The starting design was a 76-residue minibinder that laid two helices against a nuclear transport factor 2 family protein from an unclassified Caulobacter. All structures and binding outcomes described here were computed, and none was measured in an experiment.

Target sequence: MTLCLPEFIHRYFAAEAAGNSAELAATFAPDGAVRDEGRDIRGAAAIAAWIDAAKARYGNTTEPLRTFEAGGRIHVIARVTGNFPGSPIELDHRFTQSRLGITSLEIG

Starting binder: DDLFVLIYRTVLSIFQAILDMLREILKETKDGKDKKEIKEAIKKLQNLQYYFMYIFYYYFQELEKEEKDKKDKKDQ

In silico complex, binder last:
């Protein structure tokens, strides 16, 4: 069953599931940023490295469960499964976009 | 305006297609030396994609400045 997500956000989760960091980075606008675990990760190269590191360290897989809009953001509640204490966990993925792609993603 | 976004997305799609082809070749390659060369090519192409994204962003901002300047000129 597939959620109704904007194109770039749909592609983000598909690329993450495929382990394709170059495709994942391409879903972001060139000035796009991720905020995760209190860190700011900005730009396509850094974002690709961020997802590669997470996959290497924890083996994370992410399954989107539901979506809603609030506060000018698109929220996707996703189940994150990996090699960490407390797995699996549901985390809110909060997105903004532009014509060029995802401009921000905040997880937490 | 819409044309520049279309070009951007099309070029990114071409990068993704080439990377997918290289990944498929890597799966079928048995020789360790050949595998290493293919992995290096993938890394180079990934970096070119990121560089293209950066250059395109710079260009896109310059075009939007020029369009704003033309509108301000006509609004006397």
């Amino acid at each position: 069953m597939t959620l109704c997500l904007p194109e770039f956000i749909h592609r983000y989760f598909a690329a993450e599931a495929a382990g394709n960091s170059a495709e994942l980075a391409a879903t972001f606008a060139p000035d796009g940023a991720v905020r995760d675990e209190g860190r700011d990760i900005r730009g396509a190269a850094a974002i690709a490295a961020w997802i590669d590191a997470a996959k290497a360290r924890y083996g994370n897989t992410t399954e989107p469960l539901r979506t809603f809009e609030a506060g000018g953001r698109i929220h996707v509640i996703a189940r994150v499964t990996g090699n960490f204490p407390g797995s699996p966990i549901e985390l809110d993925h909060r997105f903004t976009q532009s014509r060029l792609g995802i401009t921000s993603l905040e997880i937490g | 305006d819409d044309l520049f976004v279309l070009i951007y997305r099309t070029v990114l799609s071409i990068f993704q297609a080439i990377l997918d082809m290289l990944r498929e070749i890597l799966k079928e390659t048995k020789d360790g030396k050949d595998k290493k060369e293919i992995k290096e090519a993938i890394k180079k192409l990934q970096n070119l994609q990121y560089y293209f994204m950066y250059i395109f962003y710079y260009y896109f901002q310059e075009l939007e400045k020029e369009e704003k300047d033309k509108k301000d000129k006509k609004d006397q």

At one end of the interface, the binder's Asp1, Asp2 and Glu64 formed salt bridges with the target's Arg99, while Val5, Tyr8, Phe56 and Phe60 gathered around the neighboring Leu100. Further along, the binder's second helix set Tyr50 and Met53 against a patch of target alanines, and its first helix passed the target's Glu23.

## Trial 1: Asp1Glu, Asp2Ile, Leu12Ile and Gln46Met

These four edits reduced predicted binding. At the binder's N-terminus, Glu1 only grazed the target's Arg99 and Ile2 made no lasting contact, so two salt bridges disappeared. Met46 met the target's Ala22 as glutamine had, and position 12 stayed marginal. The lost charge pairs are a plausible cause, though the binder's Tyr50 also slipped off Ala22. The starting design remained the current lead.

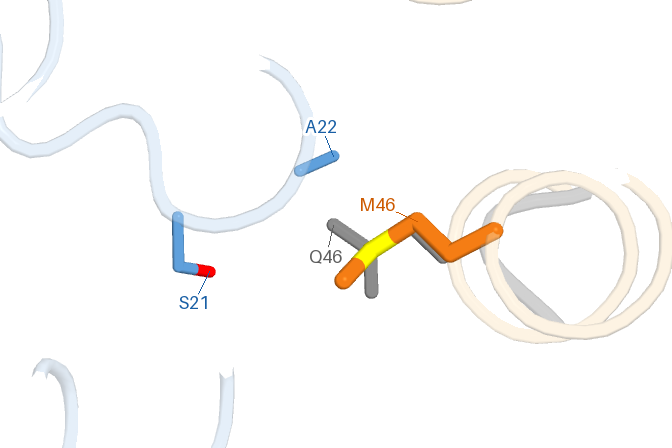
Gln46Met beside the target's Ser21 and Ala22, with the old side chain in gray, the new one in orange and target residues in blue. In every panel, a dashed line is a polar contact in that particular model; some don't hold up in repeat predictions, and the text doesn't count them.

## Trial 2: Gln49Phe and Tyr50Asp

Predicted binding was sharply reduced by this pair in the second helix, and the variant could not be placed reliably. Gln49 had hydrogen-bonded to the backbone of the target's Ala22, which phenylalanine's side chain cannot do. Tyr50 had covered the target's Ala22, Ala44, Ala45 and Ala48, a nonpolar surface that probably suits a small, charged aspartate poorly.

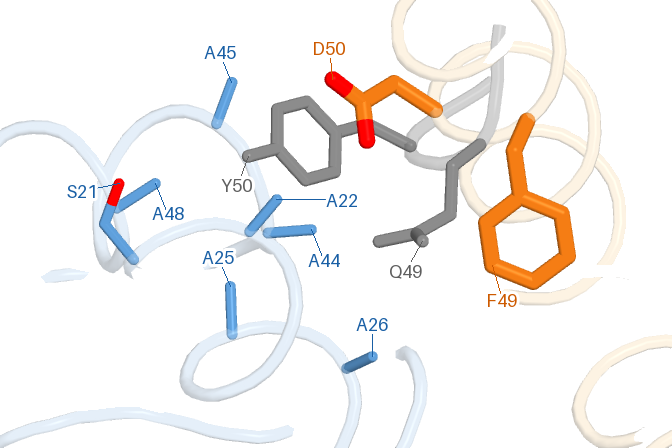
Tyr50Asp and Gln49Phe, with target residues including Ala22, Ala44, Ala45 and Ala48.

## Trial 3: Tyr8Arg, Gln46Arg, Tyr50Phe and Phe60Ala

Together, these edits greatly reduced predicted binding and left the binder's position uncertain. Tyr8 had rested against the target's Pro30 and Leu100, and Phe60 against Leu100, so two rings were removed from one hydrophobic cluster. That may have mattered more than the changes facing the target's alanines, where Phe50 kept a ring and Arg46 added a charge.

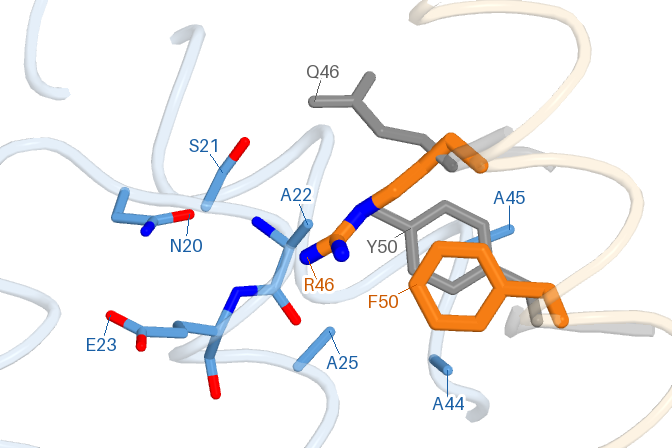
Tyr50Phe and Gln46Arg, overlaid on the earlier pose near the target's Ala22, Ala44 and Ala45.

## Trial 4: Asp1Asn, Arg9Asn, Tyr50His and Phe60Met

This combination also left predicted binding much reduced, with no dependable placement. Asn1 gave up the charge that had paired with the target's Arg99. Asn9 was probably too short to copy Arg9, which had touched the target's Phe8 and hydrogen-bonded to the backbone of Arg99. With two aromatic contacts altered as well, no single edit can be blamed.

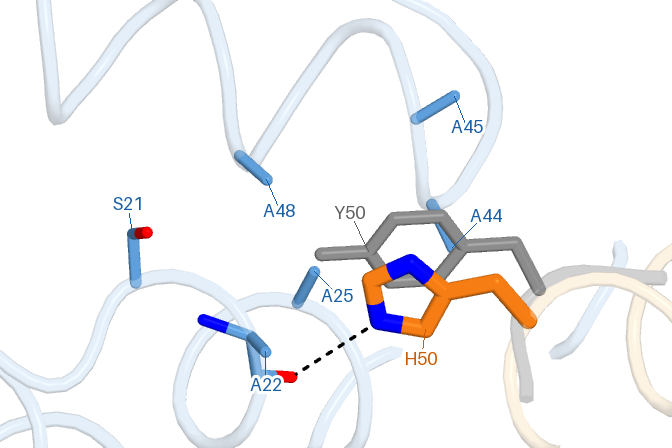
Tyr50His beside the target's Ala22, Ala25, Ala44, Ala45 and Ala48.

## Trial 5: Gln16Tyr

On its own, Gln16Tyr reduced predicted binding. The ring kept glutamine's contact with the target's Glu23 and reached Arg11, while the binder's Arg9 gained a salt bridge to Glu7. However, the binder's Tyr8, Gln49 and Met53 lost their interactions with Pro30, Ala22 and Ala44, respectively. Accommodating the ring seems to have cost more elsewhere than it gained locally.

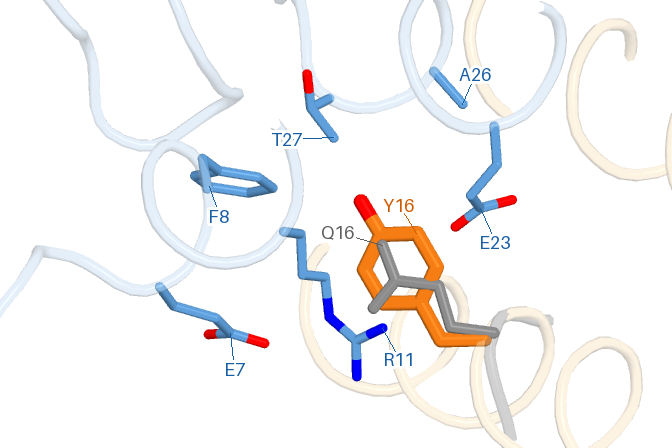
Gln16Tyr near the target's Arg11 and Glu23, with the old binder overlaid on the new pose.

## Trial 6: Gln16Val and Tyr57Lys

Predicted binding improved with these two edits, and the variant became the current lead. Val16 still touched the target's Glu23, and Lys57 still lay along Pro30 and Asp31, where a positive charge could suit the aspartate. The binder's Leu12 now settled against Ala26, and its Asp20 hydrogen-bonded to the target's Asn20. A compact valine may have let the first helix sit closer, but the two edits were not separated.

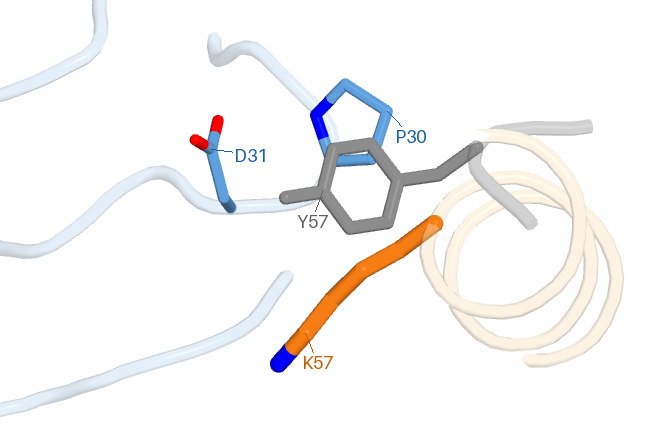
Tyr57Lys beside the target's Pro30 and Asp31.

## Trial 7: Val5Asp and Arg9Glu

The pair greatly reduced predicted binding relative to the new lead, and no reliable arrangement emerged. Val5 had nestled against the target's Arg99 and Leu100, and Arg9 against Phe8. Both replacements brought negative charge to partly hydrophobic surroundings, where shedding water was probably costly despite the nearby Arg99.

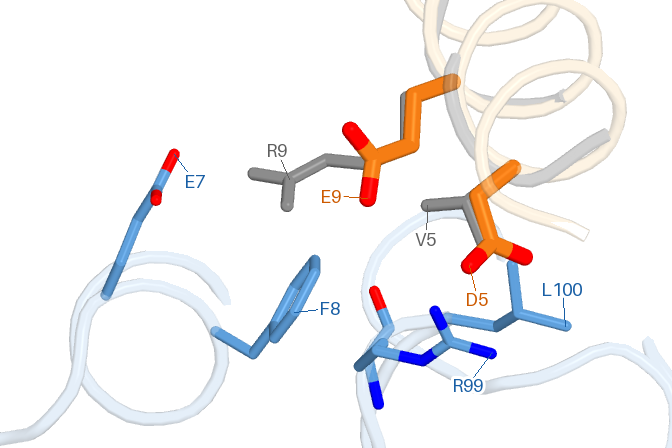
Arg9Glu and Val5Asp, overlaid on the earlier pose near the target's Glu7, Phe8, Arg99 and Leu100.

## Trial 8: Leu19Tyr

Leu19Tyr improved predicted binding and was carried forward. Leucine had only brushed the target's Ala22, whereas the longer tyrosine made solid contact. An alanine leaves room above a helix surface, and the ring probably filled it. The gain came even though the binder's Asp20 lost its hydrogen bond to the target's Asn20.

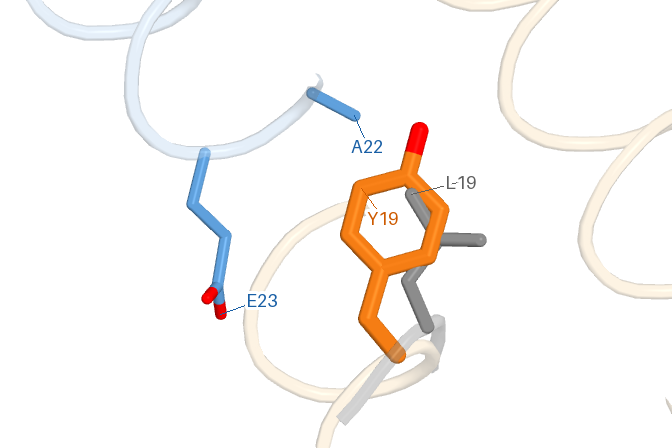
Leu19Tyr beside the target's Ala22 and Glu23.

## Trial 9: Ser13Val, Ile14Gly, Asp34Lys and Phe56Met

With these edits, predicted binding improved again, and all four entered the current lead. Binder positions 13, 14 and 34 had no stable target contact before or after, and Met56 touched the target's Pro30 just as Phe56 had in the previous lead. Elsewhere, the binder's Tyr19 gained contact with Glu23 and Phe60 with Pro30, while Arg23 left the target's Asn20. This suggests a subtle resettling, but the contacts do not reveal which edit helped.

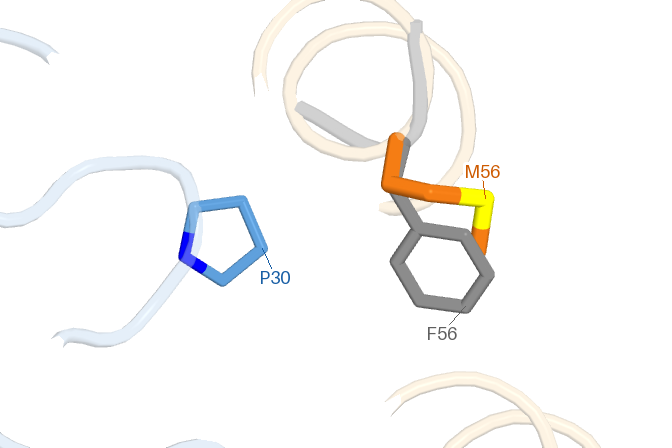
Phe56Met beside the target's Pro30.

## Trial 10: Tyr8Phe

This single edit greatly reduced predicted binding, leaving no trustworthy placement. In the current lead, Tyr8 lay against the target's Pro30 and Leu100 and hydrogen-bonded to the backbone of Phe28. Phenylalanine keeps the ring and lacks only the hydroxyl, so that hydrogen bond was probably an important anchor.

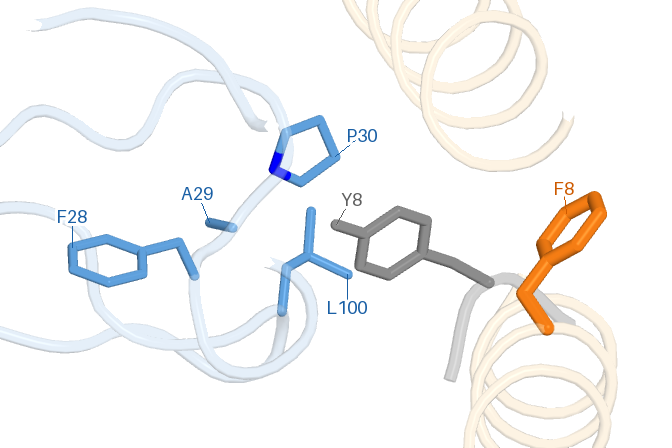
Tyr8Phe among the target's Phe28, Ala29, Pro30 and Leu100.

## Trial 11: Val5Ala, Asp20Glu, Arg23Asn and Lys57Glu

Predicted binding was heavily reduced by this set. The binder shifted, and none of the four new residues held a lasting target contact. Val5's fit against the target's Arg99 and Leu100 was gone, as was the salt bridge from the binder's Arg23 to Glu23. Replacing Lys57 with glutamate may also have introduced repulsion from the target's Asp31.

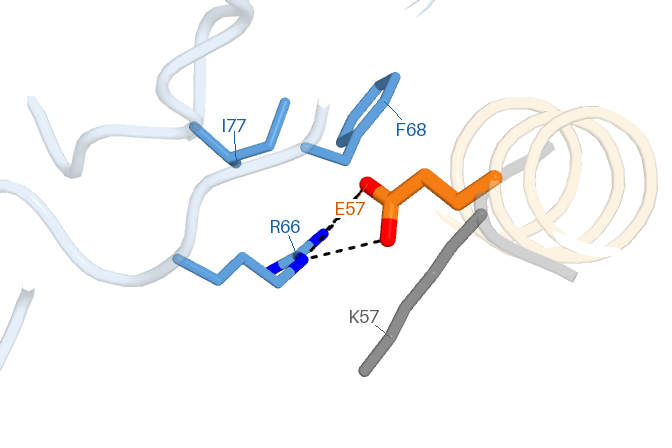
Lys57Glu with the target's Arg66, Phe68 and Ile77, the old binder overlaid on the new pose.

## Trial 12: Asp2Asn, Val5Leu, Leu12Ile and Arg23Lys

These four conservative edits reduced predicted binding. Leu5 preserved the contacts with the target's Arg99 and Leu100, and Lys23 kept the salt bridge to Glu23. Neutral Asn2, however, lost its pairing with Arg99, and Ile12 scarcely reached Ala26. The binder's Tyr8 also lost its hydrogen bond, and Tyr19 and Met53 lost contacts, suggesting that small changes added up to a looser fit.

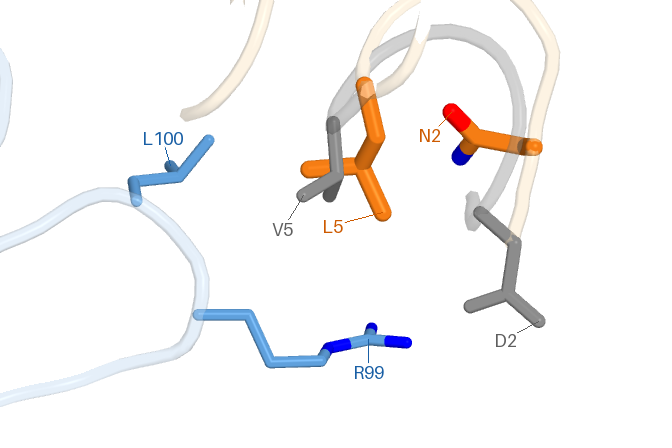
Val5Leu and Asp2Asn beside the target's Arg99 and Leu100.

## Trial 13: Arg9Phe, Leu12Met, Met53His and Lys57Met

The result was a large reduction in predicted binding and an unresolved position for the binder. In the current lead, Arg9 hydrogen-bonded to the backbone at the target's Ala26 and Leu100, which a phenylalanine side chain cannot do. Polar His53 may also have fitted poorly where methionine had covered Ala25, Ala26 and Ala44. The shares of Met12 and Met57 are unknown.

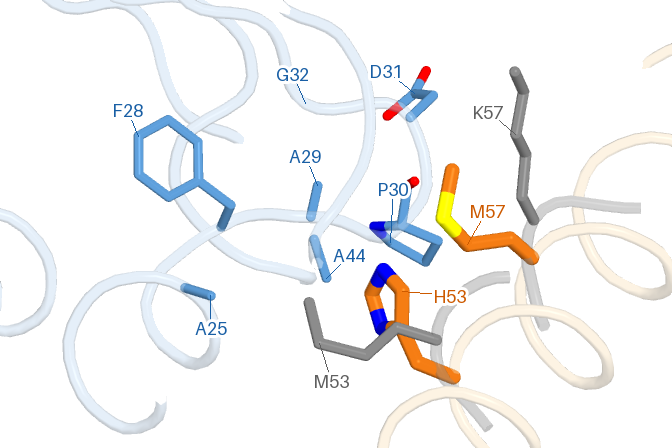
Met53His and Lys57Met, overlaid on the earlier pose near the target's Ala25, Pro30, Asp31 and Ala44.

## Trial 14: Tyr8Phe and Met56Asp

Here too, predicted binding was much reduced, and the complex could not be modelled with confidence. Asp56 put a charge where methionine had touched the target's nonpolar Pro30. Because Tyr8Phe alone had already caused a large reduction, this trial says little about binder position 56.

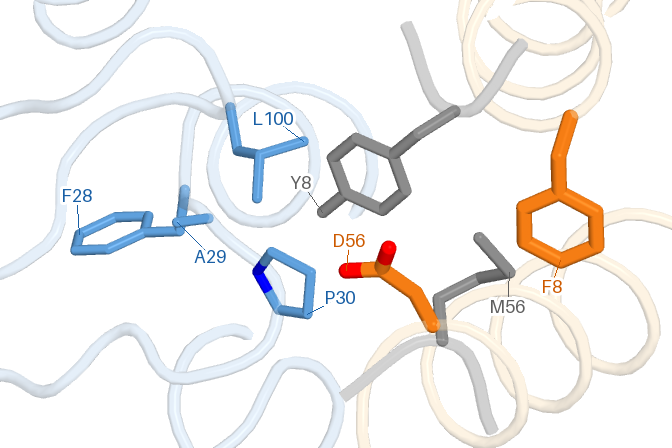
Tyr8Phe and Met56Asp, overlaid on the earlier pose near the target's Phe28, Pro30 and Leu100.

## Trial 15: Tyr8Lys, Arg9His, Val16Ile and Tyr19Phe

These first-helix edits sharply reduced predicted binding and gave no convincing placement. Lys8 and His9 replaced two neighbors that had both hydrogen-bonded to the target's backbone and shared its Leu100. Those losses probably outweighed the milder changes at positions 16 and 19, which had faced the target's Glu23.

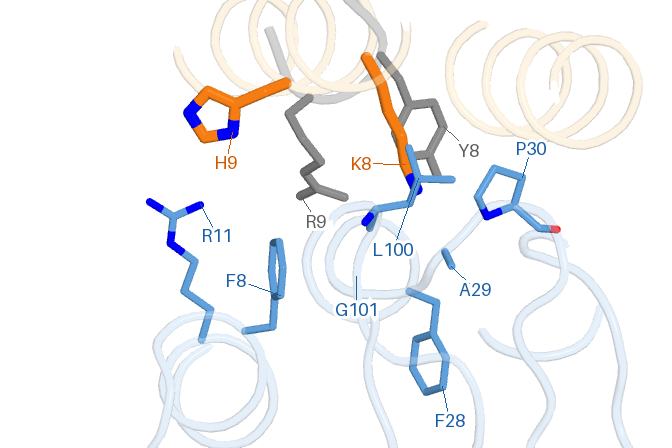
Arg9His and Tyr8Lys, overlaid on the earlier pose near the target's Phe8, Phe28, Pro30 and Leu100.

## Trial 16: Tyr50Val and Lys57Leu

Predicted binding was greatly reduced with this pair, and the binder's location became uncertain. Valine is hydrophobic, but probably too small to span the target's alanine patch as Tyr50 had. Leu57 also removed the positive charge beside the target's Asp31, so either edit could have contributed.

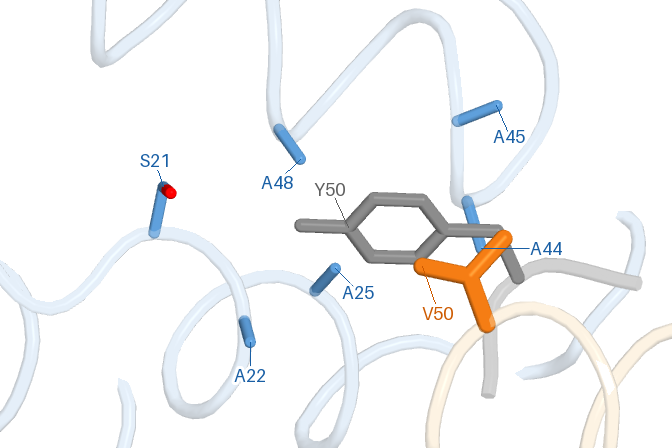
Tyr50Val beside the target's Ala22, Ala44, Ala45 and Ala48.

## Trial 17: Arg9Tyr

Arg9Tyr alone was enough to reduce predicted binding greatly. Tyrosine still touched the target's Phe8, but lost the contact with Leu100 and both backbone hydrogen bonds. The binder's Tyr8 lost its bond to Phe28 too, and Met56 left Pro30. Arginine's reach and multiple hydrogen-bond donors apparently mattered more than any repulsion from the target's nearby Arg11.

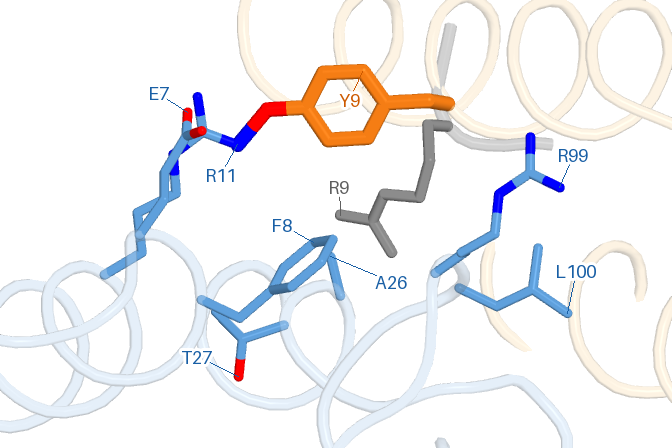
Arg9Tyr among target residues including Phe8, Arg11, Ala26 and Leu100.

## Trial 18: Tyr8Phe, Arg9Glu, Leu12Arg and Arg23Glu

This group sharply reduced predicted binding, with no credible arrangement of the complex. Phe8 and Glu9 in the binder could not donate the earlier hydrogen bonds to the target's backbone. Arg12 brought charge to a nonpolar contact with Ala26, and Arg23Glu exchanged the salt-bridge partner of the target's Glu23 for a like charge. Any of these could have hurt.

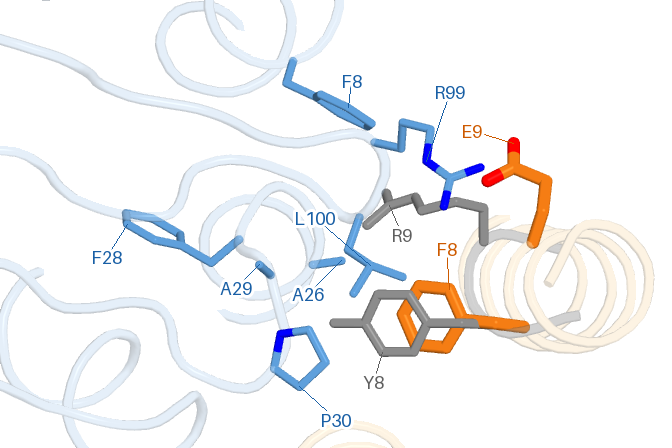
Arg9Glu and Tyr8Phe, overlaid on the earlier pose near the target's Phe8, Ala26, Phe28 and Leu100.

## Trial 19: Asp20Asn

Asp20Asn reduced predicted binding. It removed a negative charge near the target's Glu23 and formed a hydrogen bond with the target's Asn20, while the binder's Tyr19 and Tyr50 picked up contacts. But Tyr19 and Arg23 both lost their hold on Glu23, and Tyr8 lost its bond to Phe28. Relieving the local repulsion apparently disturbed more valuable interactions.

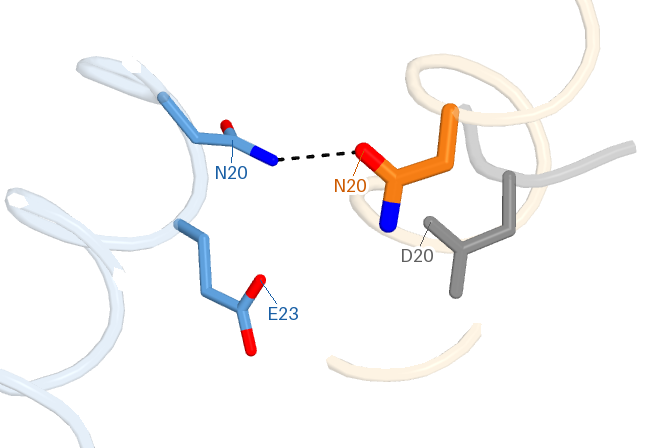
Asp20Asn beside the target's Asn20 and Glu23.

## What this target wants from a binder

The best design was the lead from trial 9, carrying Ser13Val, Ile14Gly, Gln16Val, Leu19Tyr, Asp34Lys, Phe56Met and Tyr57Lys. Its predicted binding was greatly improved over the start, and its interface was modelled with confidence.

Final binder: DDLFVLIYRTVLVGFVAIYDMLREILKETKDGKKKKEIKEAIKKLQNLQYYFMYIMKYYFQELEKEEKDKKDKKDQ

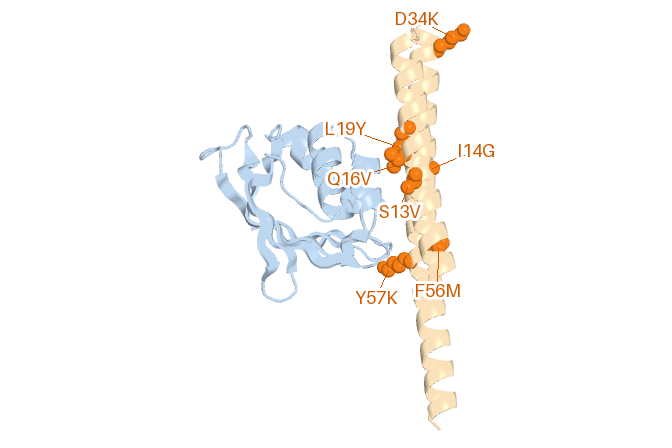
The whole final complex, with the target in pale blue, the binder in pale orange and the side chains that differ from the start as orange spheres.

The predictions most clearly favor tyrosine at binder position 8 and arginine at 9. Both combined nonpolar contact with hydrogen bonds to the target's backbone, Tyr8 at Phe28 and Arg9 at Ala26 and Leu100. Around them, the models favor hydrophobic side chains at 5, 56 and 60 to cover the target's Pro30 and Leu100.

Over the target's alanines, the predictions favor broad, uncharged side chains: Tyr19, Tyr50 and Met53, supported by Leu12 and by Gln49's hydrogen bond to Ala22. Of these, only Tyr19 was tested alone. At the edges they favor complementary charges, with binder Asp2 facing Arg99, Arg23 facing Glu23 and Lys57 near Asp31, though that evidence came from combined edits.

The predictions argue against removing Tyr8's hydroxyl, replacing Arg9 or putting a bulky ring at 16, and less directly against shrinking Tyr50 or adding charge to the nonpolar patches. They also favor keeping Asp20 over asparagine, since a new local contact did not make up for weakening the interface around it.